Q: The target is a CBS domain-containing protein from Cystobacterineae.

Target sequence: MPTFVREFMLGDIAVLDPWTPLREAAARMARSGHGFIVIADAKRIRGLVTLRRLILGAELAAQGYPLHGVGDLASSHFILAREDEPLARLAPRMARAGVRLAVVVGEDGQVSGVITNLELARAERRRQRRLQAVDLSSEGSFPASDPPSWTGTMAG

Starting minibinder: SGGEFDVRFNVDTARLRADYELGPESDEAYRLAREAEQQLQQFLLLVLDYQELRRRAGRSRRDDRRVERAARELERRYREFQRRFGN

A model of the two together, with the target as the first chain:
């Protein structure tokens, strides 16, 4: 059974209007327990704001830079993923696109989560531990075949 | 613009962003990265509250003292965060 995006994705993602004040956006992100929010207008995804970008926004505000809302900090540096997509297929897609985040959508097209390189790394470590446990219980070696590392995009 | 804390926040925030973007090598590192993110979220809220207090500075001596106390608290909390997660 392949490992699917929904098994490791982060749920309860805040979806906010572009004009949401920075303080409110930070509070919504903190309540979600995650480090990102999705910006949408009229149910159309307009961008993603990470904790890193909120921190940048706070730095800009401290310098007097006028921000009109959290939407000023949004980026489109992400791809879309499906909940039932195998992680082995998603990781190469993220690598080819040069992104560290994917916004996960459900069958209805609504945002259901986000998955990042951190979750991919955790999934890969879990997979490796499972393979090592199987090797020990089988008392034999499996044929040598190094599967592609779908979490290799986490290395700097 | 901003006070002394705002200047130090800008410099140190860039470093903290780099530190937690590296991605974890183990499940323990993952958990620590998640904890650091949660603490940084709470710290960000304090920074934004401080910025609001600063915008009100000069209205009264009470407001000025509140700004000073908030700035000292932010500096203390930031140094503690750096000690726990900055290396």

A: All structures and binding effects discussed here are computed predictions, not laboratory measurements.

Q: Does the P24L+E25M+R34W+E37L variant bind the target more tightly than the starting design?

A: No; predicted binding is far weaker. Originally, the binder's loop residue Pro24 rests against target Leu118, while on its second helix Arg34 hydrogen-bonds to target His34 and Glu37 lies against target Gly35. The variant cannot be placed reliably, so no single swap takes the blame.

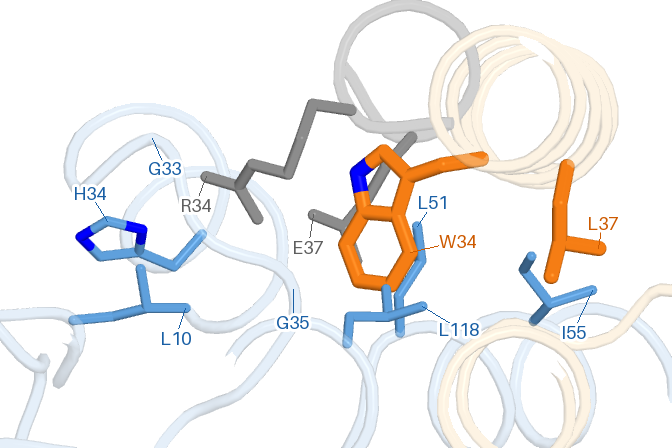
E37L and R34W, overlaid on the earlier pose near target His34 and Gly35, with old side chains gray, new ones orange and target residues blue. Here and below, any dashes link polar atoms that lie close in one sampled model; only those that persist from model to model count as bonds in the text.

Q: Is E21D+E25L+R34I+L44I a tighter or a looser binder than the start?

A: Far looser, as modelled. The swaps alter binder Glu21, which forms salt bridges with target Arg52 and Arg100, and binder Leu44, which nestles among target Ala26, Leu54 and Ile55. A shorter acid or different branching might fit poorly, but there is no dependable bound structure to check.

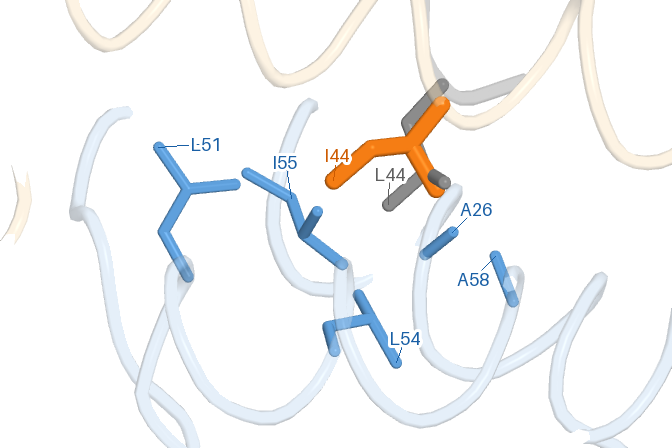
L44I beside target Ala26, Leu54 and Ile55.

Q: Does N10S+L40V+L44R+D49E disrupt association with the target?

A: Yes, severe disruption is predicted, and no convincing complex emerges. Binder Leu40 and Leu44 normally cover a hydrophobic patch including target Leu51, Leu54 and Ile55. Shrinking one and charging the other plausibly spoils that cover, though neither swap is isolated.

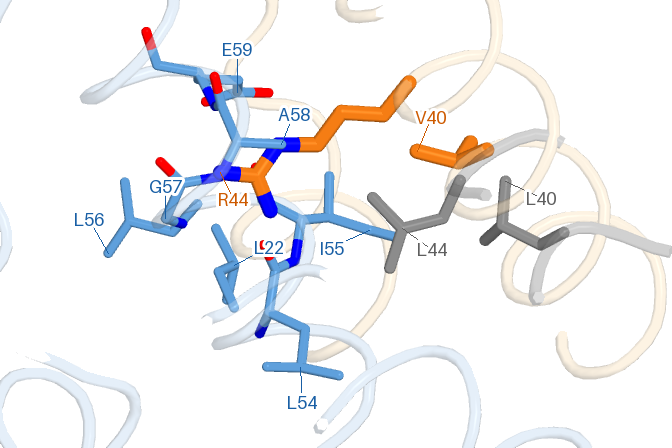
L44R and L40V, overlaid on the earlier pose near target Leu54 and Ile55.

Q: Is the binder worse after S26D+Q41R+L48I+Q51Y?

A: Yes, it is expected to bind far worse. In the starting binder, Gln41 sits against target Ala30 and Leu51, and Leu48 against target Leu22, Arg23 and Ala58. Arginine may be too large and charged for the first site, but the variant's placement is too uncertain to tell.

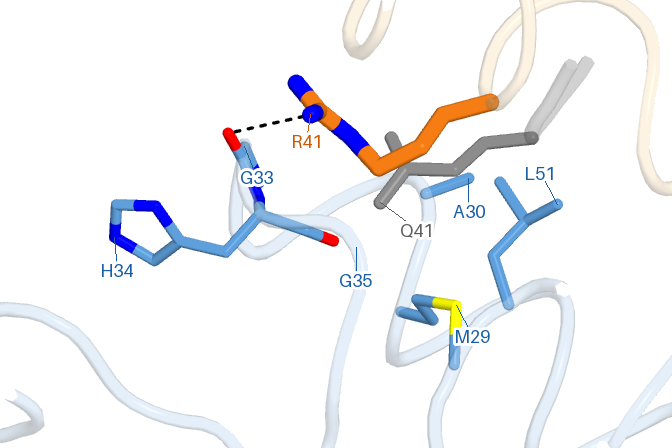
Q41R near target Ala30, His34 and Leu51.

Q: Does D6N+G23D+L44F+L48Q bind more tightly than the start?

A: No; computed binding is much weaker. Binder Asp6 and Gly23 have little or no target contact, so suspicion falls on the leucines: phenylalanine may crowd position 44, and glutamine brings a polar group to position 48's largely nonpolar site. No trustworthy pose confirms this.

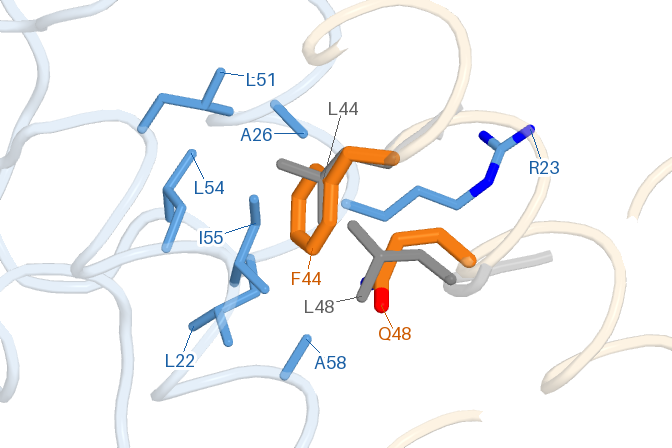
L44F and L48Q near target Leu22, Leu54, Ile55 and Ala58.

Q: Relative to the start, is Q41I tighter or looser?

A: Tighter, by prediction, and it becomes the best design so far. Binder residue 41 gives up a hydrogen bond to the backbone of target His34, but keeps target Ala30 and Leu51 and now presses against Met29 and His34 too. This pocket apparently prefers hydrophobic filling to that polar bond. Binder Arg34 also gains a hydrogen bond to target Thr116.

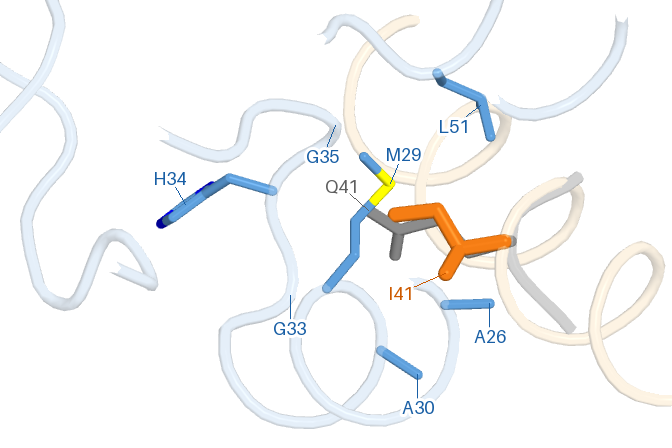
Q41I among target Met29, Ala30, His34 and Leu51.

Q: Does adding E25D+Q38R+F43L+L74V disrupt association?

A: No, predicted association improves, and all four swaps carry forward. The contacts don't explain why. Binder residue 38 stays against target Gly33 but loses its hydrogen bond to that backbone, residue 25 still only grazes target Arg125, and binder positions 43 and 74 make no lasting contact.

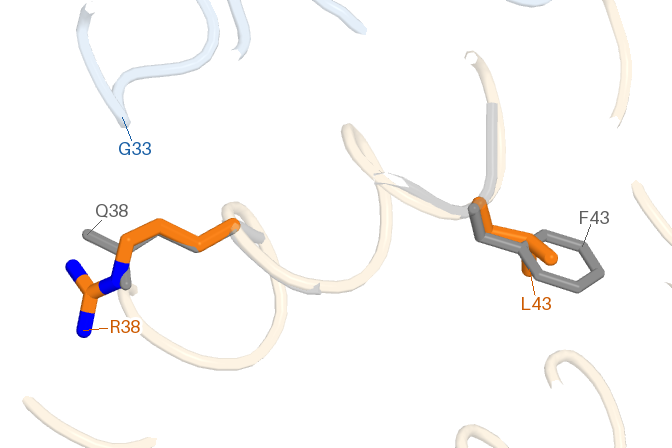
Q38R and F43L, shown with target Gly33.

Q: Is the binder worse after V7R+N10E than the best design so far?

A: No, modelled binding is about the same, and the swaps are not kept. Binder position 7 stays off the target. Binder Asn10 only brushes target Glu59, and Glu10 puts a like charge near it without an evident net cost.

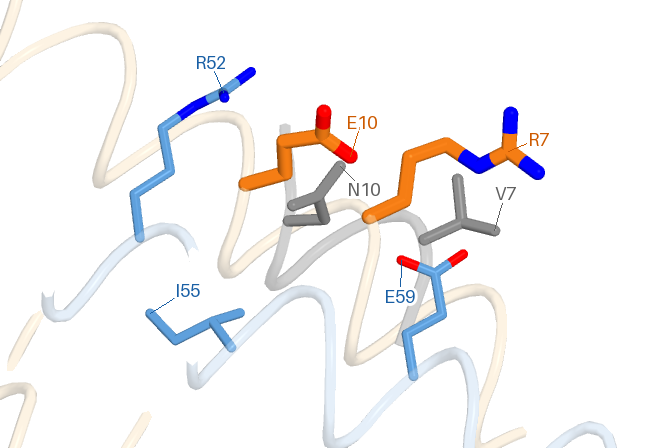
N10E and V7R, shown with target Ile55 and Glu59.

Q: Does F85Y make binding tighter?

A: No, predicted binding is essentially unchanged, so Phe85 stays. Neither ring at this position on the binder's third helix engages the target consistently.

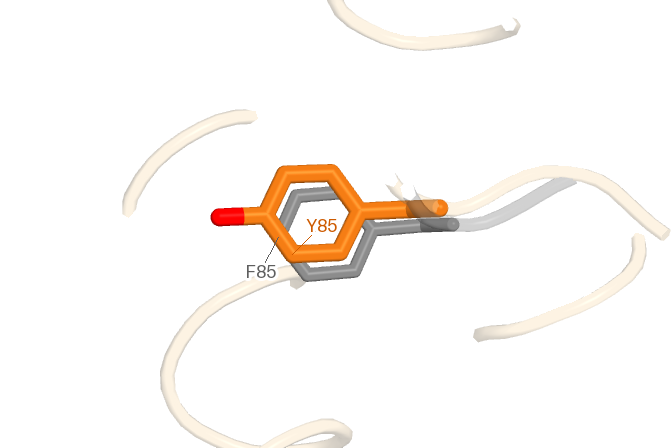
F85Y, with no target residue close enough to draw.

Q: Is P24A tighter or looser than the best design so far?

A: Neither; computed affinity is about level, and Pro24 stays. Alanine loses proline's contact with target Leu118 but preserves the backbone hydrogen bond to target Arg125, suggesting that the ring's contact is dispensable.

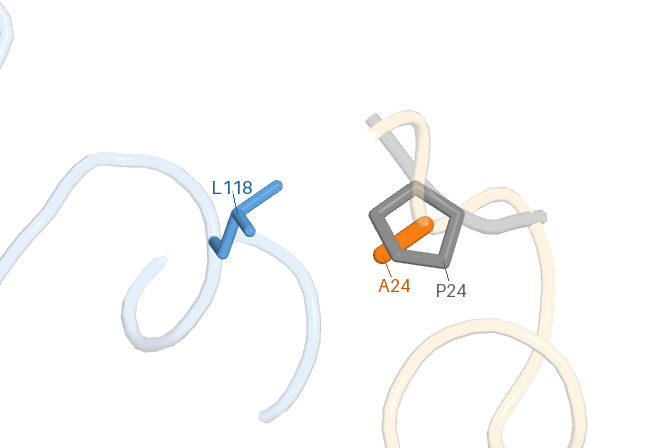
P24A beside target Leu118.

Q: Does D25E+S26D+I41Q+L43F disrupt association?

A: Yes, predicted association weakens, and the swaps are dropped. Binder Gln41 regains its bond to the backbone of target His34 but loses target Met29, while binder Asp26 lacks serine's backbone hydrogen bond to target Arg125. Binder Arg34 also trades target Thr116 and Glu119 for Gly33. This fits the earlier benefit of Ile41, although the other swaps may contribute.

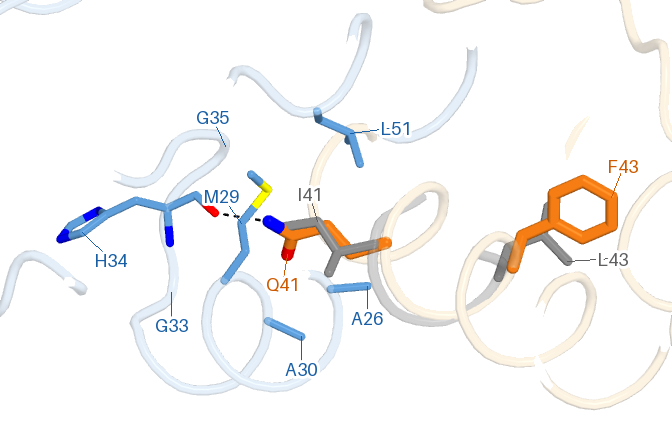
I41Q and L43F, shown with target Met29, Ala30 and His34.

Q: Is the binder worse after R17L+Q82M?

A: No, it is predicted to bind far better, and becomes the best design so far. Arg17, on the binder's first helix, sits near the like charge of target Arg100; leucine instead lies against target Arg52. Binder Asn10 gains contact with target Ile55, and binder Gln51 exchanges a hydrogen bond to the backbone of target Ala58 for packing against Ala58 and Ala62. Binder position 82 stays off the target, so relieved repulsion at 17 is the likelier cause, though this round doesn't separate them.

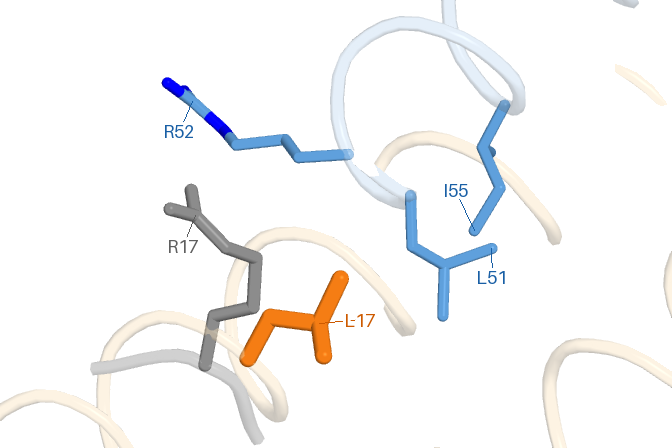
R17L near target Leu51, Arg52 and Ile55.

Q: Does L17I+E21V bind more tightly than that design?

A: No; modelled binding is far weaker. Binder Ile17 keeps target Arg52 and adds Leu51, but valine cannot replace the salt bridge from binder Glu21 to target Arg100. Binder Pro24 also loses its backbone bond to target Arg125. The missing polar links may outweigh the added packing.

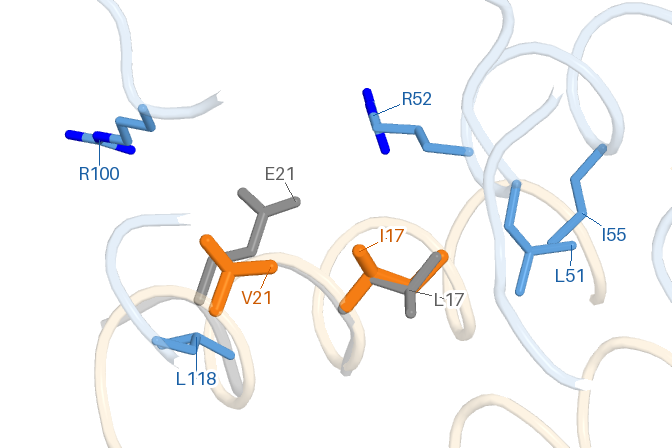
L17I and E21V near target Leu51, Arg52 and Arg100.

Q: Against the best design so far, is L17I+E21D+D25R+L45Q tighter or looser?

A: Looser, in the prediction. Binder Asp21 retains the charge but scarcely reaches target Arg100, suggesting that length matters too. Binder Leu45 covers target Arg23, Ala26 and Ala27, whereas glutamine meets Ala26 and Ala30, and binder Leu48 loses target Leu22. Binder positions 17 and 25 keep their previous neighbours.

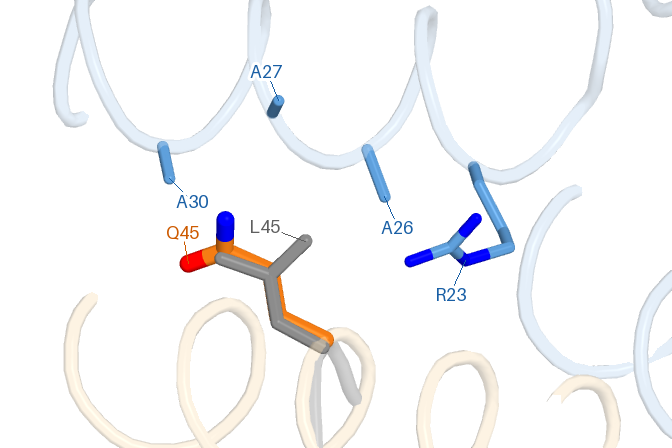
L45Q near target Arg23, Ala26, Ala27 and Ala30.

Q: Does G23D+S26D+R34Q+R38Q disrupt association?

A: Yes, computed association is badly disrupted. Binder Arg34 hydrogen-bonds to target Thr116, leans on Leu118 and pairs with Glu119; the shorter, neutral glutamine does none of this. The binder shifts, and its residues 24, 26 and 27 lose their links to target Arg125. New contacts, including a hydrogen bond from binder Gln38 to the backbone of target Gly33, apparently cannot compensate.

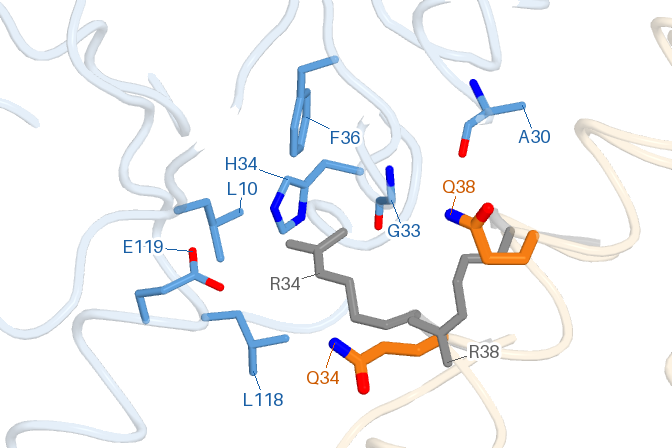
R34Q and R38Q near target Gly33, Leu118 and Glu119.

Q: Is the binder worse after N10K+L17F+E21M+D27Y?

A: Yes, it is expected to bind far worse. Binder Lys10 gains a salt bridge to target Glu59, and binder Phe17 adds target Leu51. However, the binder's Met21 and Tyr27 settle against target Leu118 and Arg122, abandoning the acids' bridges to target Arg100, Arg125 and Arg129. That loss plausibly dominates.

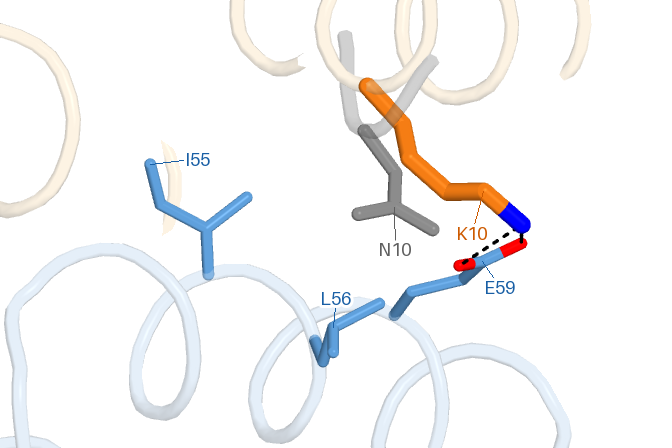
N10K near target Ile55 and Glu59.

Q: Which design is best overall?

A: The one carrying R17L+E25D+Q38R+Q41I+F43L+L74V+Q82M. It has a confidently modelled interface and is predicted to bind far better than the start.

Its sequence: SGGEFDVRFNVDTARLLADYELGPDSDEAYRLAREAERQLIQLLLLVLDYQELRRRAGRSRRDDRRVERAAREVERRYREFMRRFGN

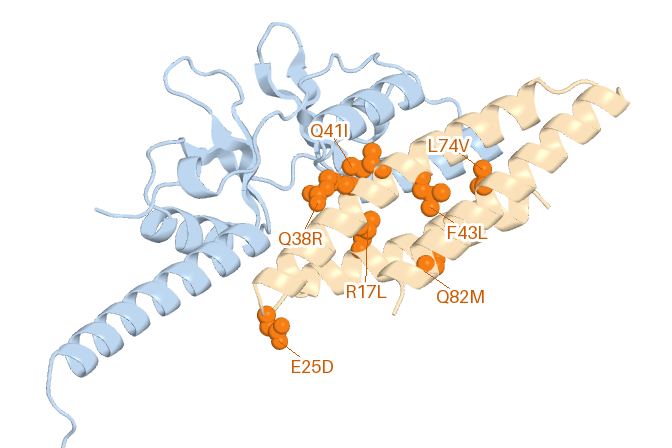
The final complex, with the target pale blue, the binder pale orange and side chains that differ from the start as orange spheres.

Q: What does this target want from a binder?

A: The predictions favor a hydrophobic face on the binder's second helix, made of Leu40, Ile41, Leu44, Leu45 and Leu48, with the most direct evidence for Ile41. They also favor leucine over arginine at binder position 17, near the target's positive Arg52 and Arg100.

Around that core, they favor complementary charges with enough reach: binder Glu21 for target Arg100, binder Asp27 for target Arg125 and Arg129, and binder Arg34 for target Glu119. The best design also pairs binder Asp49 with target Arg23 and holds target Arg125 through its loop backbone.

They argue against polar or charged replacements in the hydrophobic face, shortening or neutralizing Glu21, removing Arg34, and putting aspartate at binder position 26. Most of these warnings come from combined swaps, so each position's share remains uncertain.